# Substitutions in a nanobody against the phosphocarrier protein HPr

The target is the bacterial phosphocarrier protein HPr.

Target sequence: MKSFDYVMTAPEGIHSRPAGALVKKAQEFESEILVSFGGKSANARKLFALMKLGVKRGDTVSVTAEGADEELASSAMADFLASHF

Starting nanobody, numbered sequentially along the chain: QVQLQESGGGLVQAGGSLRLSCAASERTIGLYDVGWFRQAPGREREFLAQIWKSGLVRYYAESVKDRTTISRDNAKNTVYLEMNNLNADDTGIYFCAAMGKRSGLRPEDYDYWGQGTQVTVSS

In silico complex, binder last:
């Protein structure tokens, strides 16, 4: 299992259109990817679960990847979040 | 070529906490992604944490993630490592390391290394 923390910079956090892009990115990998905030966790493949986390700008999320490609998935998700959120 | 200096090591009681600092020559810490490593006697250097130069992404070794925080204050030219709930297995030399171009989390991925600071955990 690989994990990292990320500080959200997107002004409206994880909302419908950016959340959809995040879901598509997570689907590129076989690993299970979870995003956690405020004691709640969401599978990165589940659009509405991600949006229900209630993440706002300035919040820190924890991202975990577990599976055969977990190192690649973790690196790619960190780059994706830093570039889009 | 940047020179890195660790500080904050010493003797700590089991169950206690440590807070280490890493500073860069000519106040250049903000140019680098920075990692912390440790080395116990007779063992290889072990990755603990990395923080990106932006401060937005922080990686942690799974074995210490629940009790470790890496942070940075570029205005103070410093990257910090805080670790809680120490035990005897945490004894070793702690190193900060820097990379100018992001390449990975392994010791060989880092371009510059500090001299290290000793941390000893007493029971």

All structures and binding effects here are computed rather than measured, and may be mistaken.

## Y to Q at position 59, G to A at position 100

How would you rate this pair of binder substitutions for affinity: positive, negative or null?

Result: Positive, by prediction. In CDR2, Y59 rests against target F4, whereas Q59 only grazes target S3. Position 100, in CDR3, makes no lasting contact as either residue. Elsewhere, binder W52 gains contact with target A82, and binder R102 forms a salt bridge with target D79. The benefit may therefore be indirect, and neither substitution can take sole credit. This candidate becomes the parent sequence, the best so far, on which new candidates are built and against which they are judged.

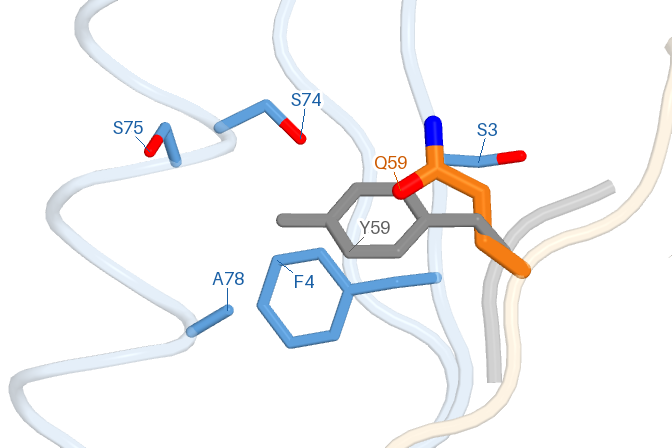
Y to Q at position 59 near target S3 and F4, with the old side chain gray, the new one orange and target residues blue. The close-ups each come from a single predicted structure, whose polar contacts are dashed; some don't hold up in repeat predictions, and the text doesn't count them.

## Q to R at position 59

How does this candidate fare against the parent sequence?

Result: About equally, in the model. Where Q59 brushes target S3, the longer R59 lies against target F4 and hydrogen-bonds to target S74. However, the salt bridge from binder R102 to target D79 disappears, so gains and losses may cancel. Q59 stays.

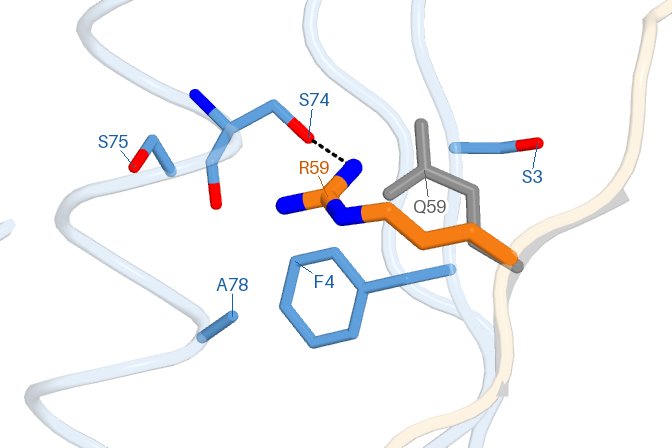
Q to R at position 59, with target S3, F4 and S74.

## V to R at position 57, Q to S at position 59

Is this candidate affinity-enhancing, affinity-reducing or neutral?

Result: Strongly affinity-reducing, as predicted. In the parent sequence, V57 of CDR2 nestles against target F4, Y6 and A78, while Q59 makes only slight contact. The candidate has no reliable bound arrangement and is set aside. A long, charged arginine plausibly suits that hydrophobic patch poorly, though S59 may contribute.

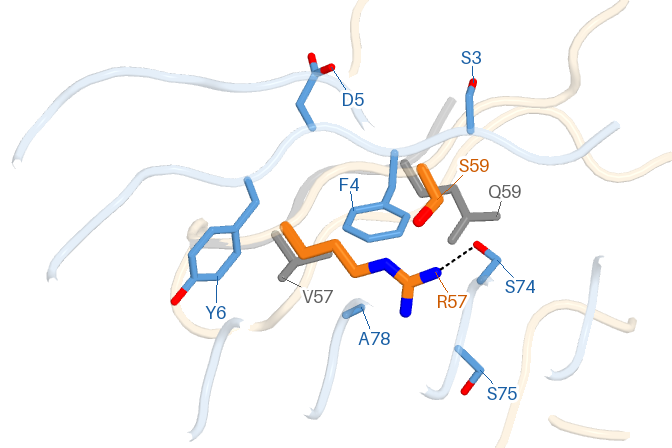
V to R at position 57 and Q to S at position 59, with target S3, F4, Y6 and A78.

## G to L at position 55, R to L at position 58

Suppose someone says these CDR2 substitutions would impair recognition of the target. Is that true?

Result: True; predicted recognition suffers badly. Binder G55 just reaches target V7, and the backbone of R58 hydrogen-bonds to that of target D5. With both leucines, the complex cannot be placed with confidence. Glycine permits backbone angles that leucine resists, which may matter here, but this candidate cannot separate the two effects. It is dropped.

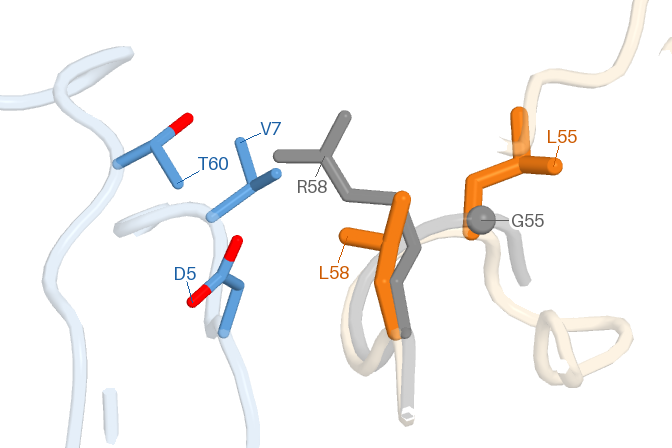
G to L at position 55 and R to L at position 58, with target D5, V7 and T60.

## W to R at position 52, R to K at position 58

Can you tell me whether this pair improves affinity?

Result: No, expected affinity drops sharply. W52 of CDR2 covers helical target residues A78, D79 and A82, and R58 supplies its backbone bond to target D5. No dependable binding mode remains. Lysine is a mild replacement, so losing the broad indole ring is the likelier cause. The parent sequence stands.

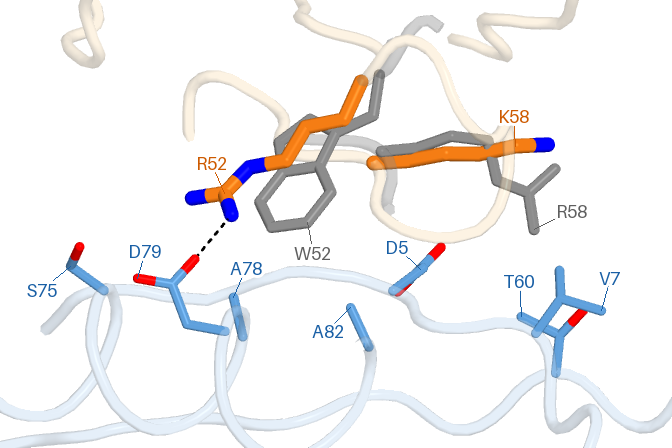
W to R at position 52 and R to K at position 58, with target D5, A78, D79 and A82.

## L to K at position 56

Does this substitution do anything to binding at all?

Result: Yes, it greatly weakens predicted binding. L56 of CDR2 lies against target Y6, V7 and T9, with a backbone hydrogen bond to V7. With lysine, the binding mode becomes uncertain, perhaps because this spot needs leucine's particular nonpolar shape. L56 stays.

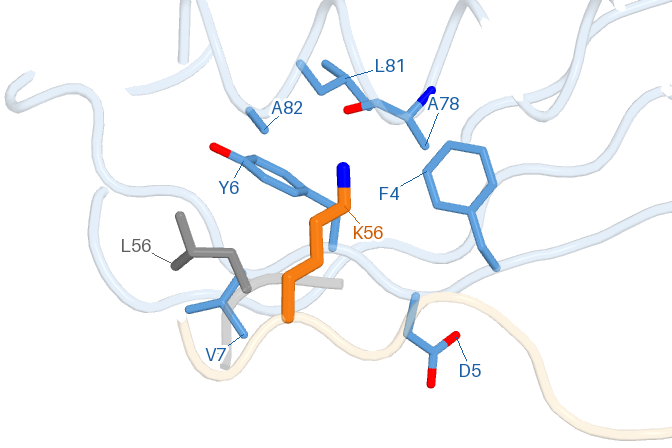
L to K at position 56, laid onto the parent's pose, with target Y6 and V7.

## W to L at position 52, G to F at position 55

Would you call this pair positive, negative or null for affinity?

Result: Very negative, according to the model. The parent's W52 contact with the target helix and light G55 contact with target V7 give way to an unresolved complex. Leucine offers less surface than tryptophan, and phenylalanine adds bulk where there was no side chain. Either could be responsible, and neither is kept.

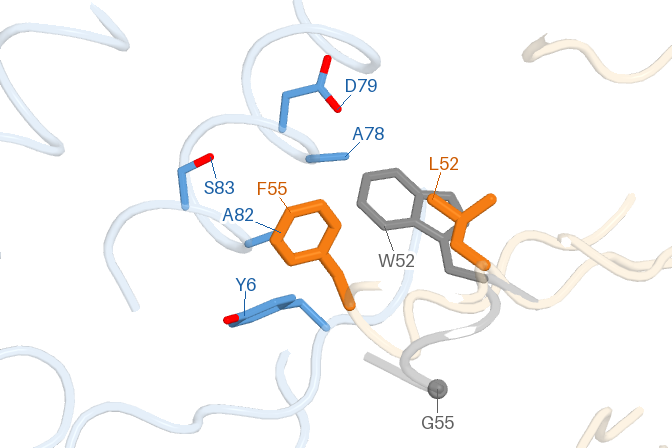
W to L at position 52 and G to F at position 55, laid onto the parent's pose, with target A78, D79 and A82.

## G to S at position 55, L to I at position 56

How does this candidate compare with the parent sequence?

Result: It is predicted to fare far worse. Both original residues meet target V7, and L56 also reaches target Y6 and T9, yet these modest changes leave no trustworthy arrangement. Serine restricts the backbone more than glycine, and isoleucine branches closer to it than leucine, so either might disturb the loop. Both are discarded.

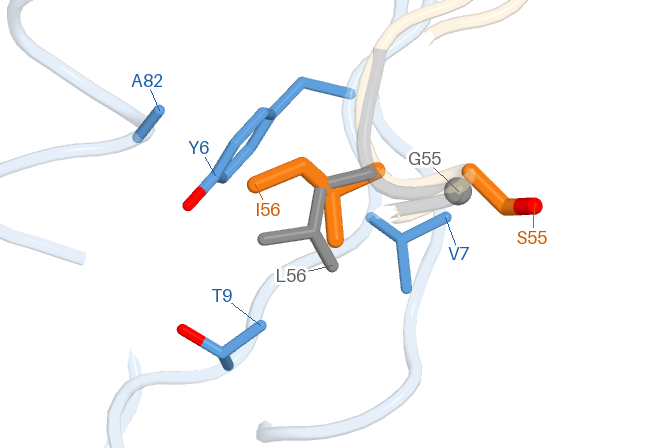
G to S at position 55 and L to I at position 56, with target Y6, V7 and T9.

## S to D at position 54, R to K at position 58

Would you classify this candidate as enhancing, reducing or neutral for affinity?

Result: Neutral, as computed. Position 54 of CDR2 has no persistent target contact before or after. K58 keeps the bond to target D5, which uses only backbone atoms, although binder R102 loses its salt bridge. Tolerance of lysine here points further toward R52 as the problem in the earlier pair. The parent sequence is unchanged.

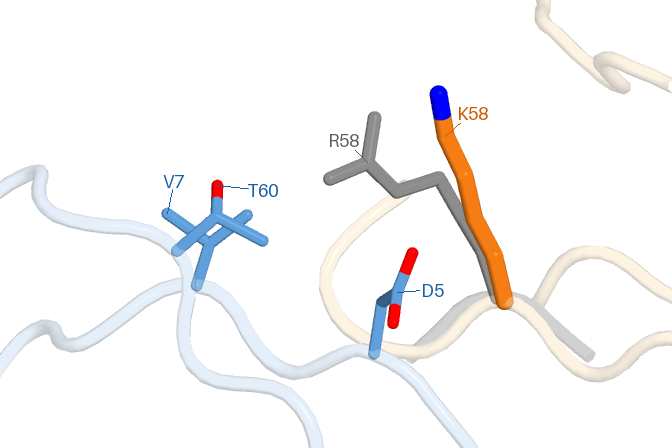
R to K at position 58, with target D5, V7 and T60.

## R to G at position 58

True or false: would this substitution impair recognition?

Result: True, and severely so in the prediction. Glycine could in principle keep R58's backbone bond to target D5, but no convincing complex emerges. Its flexibility may loosen the segment that pairs with the target strand. It is not adopted.

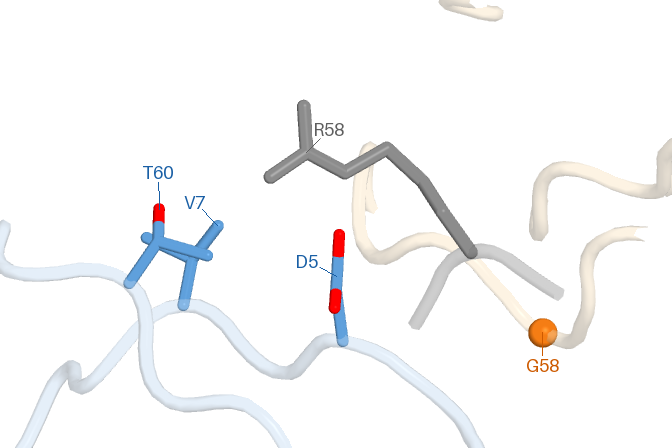
R to G at position 58, laid onto the parent's pose, with target D5, V7 and T60.

## L to F at position 56

Could you say whether this substitution improves affinity?

Result: No, modelled affinity falls steeply. L56's fit against target Y6, V7 and T9 is replaced by an uncertain placement. Phenylalanine is also hydrophobic, so shape seems to matter as well as nonpolar character. Leucine remains.

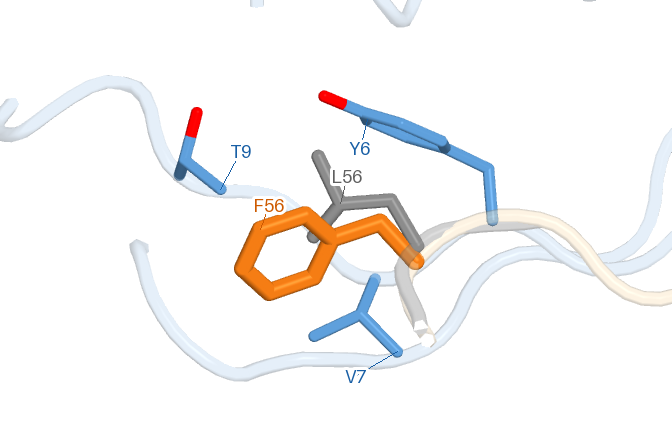
L to F at position 56, with target Y6, V7 and T9.

## W to F at position 52, L to I at position 56

Do these substitutions affect binding at all?

Result: Yes, predicted binding is much weaker. W52 meets the target helix and L56 the target strand, but their close chemical relatives yield no settled complex. A smaller ring or shifted branch could spoil the fit; we cannot tell which. Neither is carried forward.

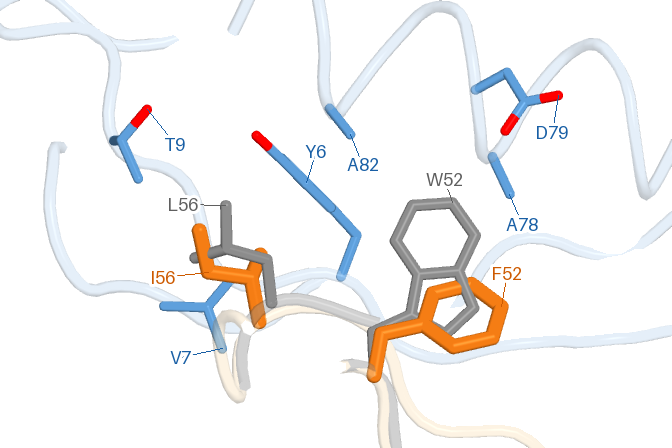
W to F at position 52 and L to I at position 56, laid onto the parent's pose, with target Y6, V7, A78 and A82.

## R to K at position 102

How would you rate this CDR3 substitution: positive, negative or null?

Result: Strongly negative, by prediction. R102 forms a salt bridge with target D79, while K102 keeps the charge but gives no reliable complex. Other candidates lose that bridge at little cost, so the contact alone does not explain this outcome. R102 stays.

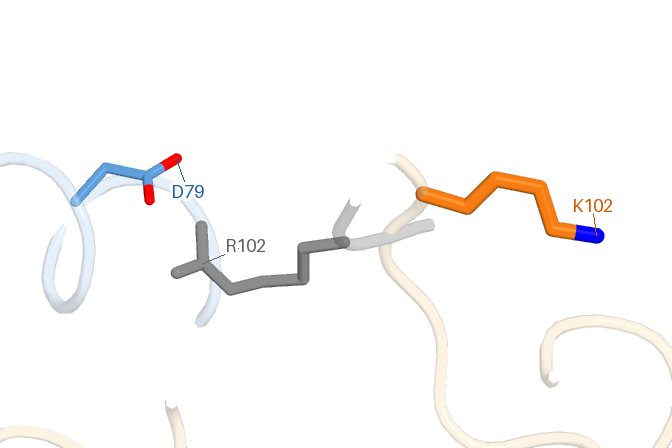
R to K at position 102, laid onto the parent's pose, with target D79.

## W to F at position 52, R to H at position 58

How does this candidate fare beside the parent sequence?

Result: Far worse, in the model. Neither the contact of position 52 with the target helix nor the backbone bond from position 58 to target D5 can be confirmed, because the whole placement is doubtful. The smaller ring is again a suspect, but histidine could also be responsible. The pair is dropped.

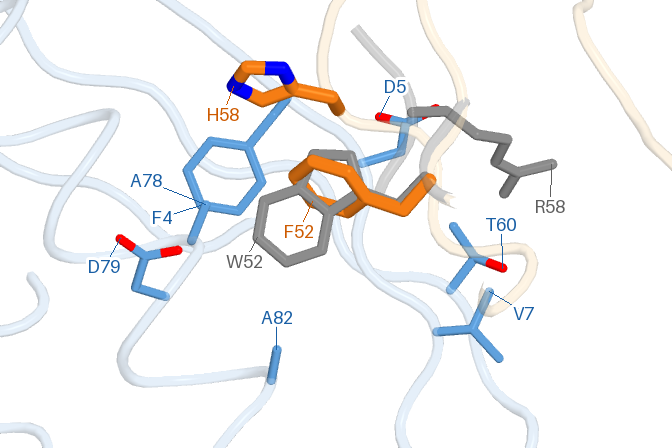
W to F at position 52 and R to H at position 58, laid onto the parent's pose, with target D5, A78, D79 and A82.

## L to W at position 56

Is this candidate affinity-enhancing, affinity-reducing or neutral?

Result: Heavily affinity-reducing, as computed. Tryptophan in place of leucine beside target Y6, V7 and T9 leaves no credible arrangement. Together with lysine and phenylalanine, this suggests a site closely matched to leucine's size and shape. L56 is retained.

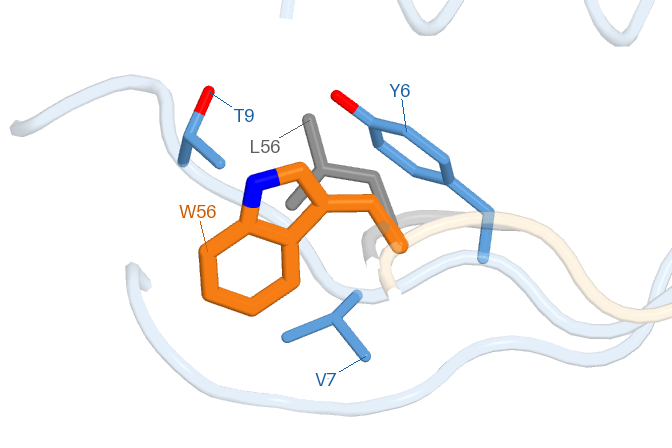
L to W at position 56, with target Y6, V7 and T9.

## R to L at position 58

Consider the claim that this substitution would impair recognition. Is it true?

Result: Not true; predicted recognition improves. L58 keeps the backbone bond to target D5 and now also rests against that residue, while binder K65 gains a salt bridge to it. Leucine may support the strand pairing as arginine and lysine do, while fitting more snugly. This also implicates L55 in the earlier double-leucine candidate. L58 joins the parent sequence.

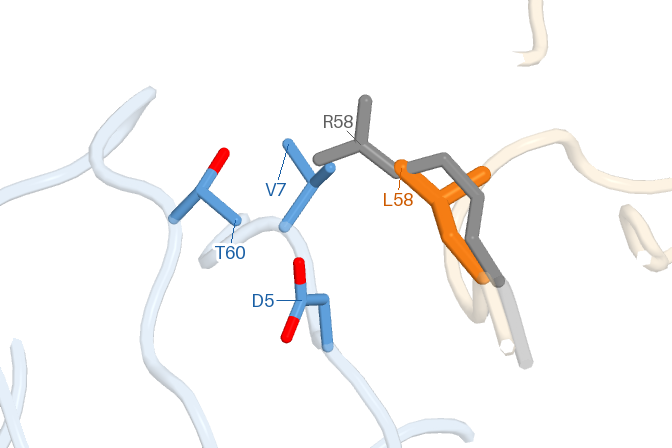
R to L at position 58, with target D5, V7 and T60.

## S to D at position 54, Y to F at position 110

Can you tell me whether this pair improves affinity?

Result: Yes, predicted affinity improves. Neither position 54 in CDR2 nor position 110 in CDR3 holds a lasting target contact before or after, and a hydrogen bond from binder E62 to target S3 is lost. The contacts do not explain the gain, and neither substitution is tested alone. Both are carried forward.

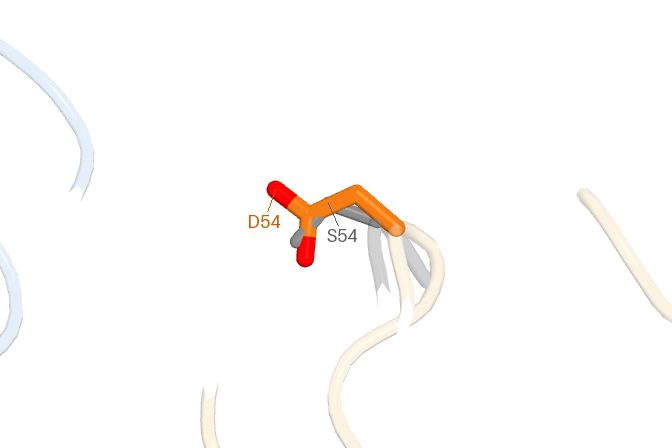
S to D at position 54, with no target residue close enough to be drawn.

## The resulting design

The best design overall combines D54, L58, Q59, A100 and F110. It is predicted to bind far better than the starting nanobody, with moderate confidence in the modelled interface.

Final sequence: QVQLQESGGGLVQAGGSLRLSCAASERTIGLYDVGWFRQAPGREREFLAQIWKDGLVLQYAESVKDRTTISRDNAKNTVYLEMNNLNADDTGIYFCAAMAKRSGLRPEDFDYWGQGTQVTVSS

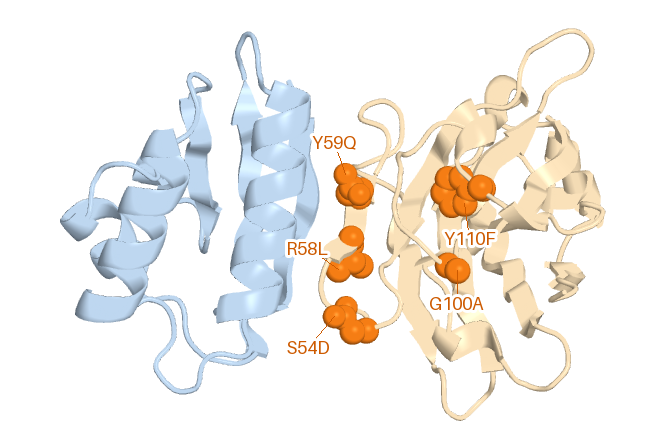
The final complex, with the target pale blue, the binder pale orange and side chains that differ from the start as orange spheres.

## What does this target want from a binder?

The predictions favor a CDR2 that pairs with the target strand through backbone hydrogen bonds, from binder position 56 to target V7 and from position 58 to target D5. Around these they favor closely fitting hydrophobic side chains: W52 over target A78, D79 and A82, L56 against target Y6 and T9, and V57 against target F4, Y6 and A78. Position 58 does best with leucine and tolerates arginine or lysine. Position 59 accepts glutamine or arginine, and Q59 lies against target F4 in the final model.

The predictions argue against lysine or large aromatic rings at binder position 56, glycine at 58 and lysine at 102. They also favor leaving W52, G55 and V57 alone, though those positions are only changed in pairs. Even conservative substitutions in this core can carry a large predicted cost.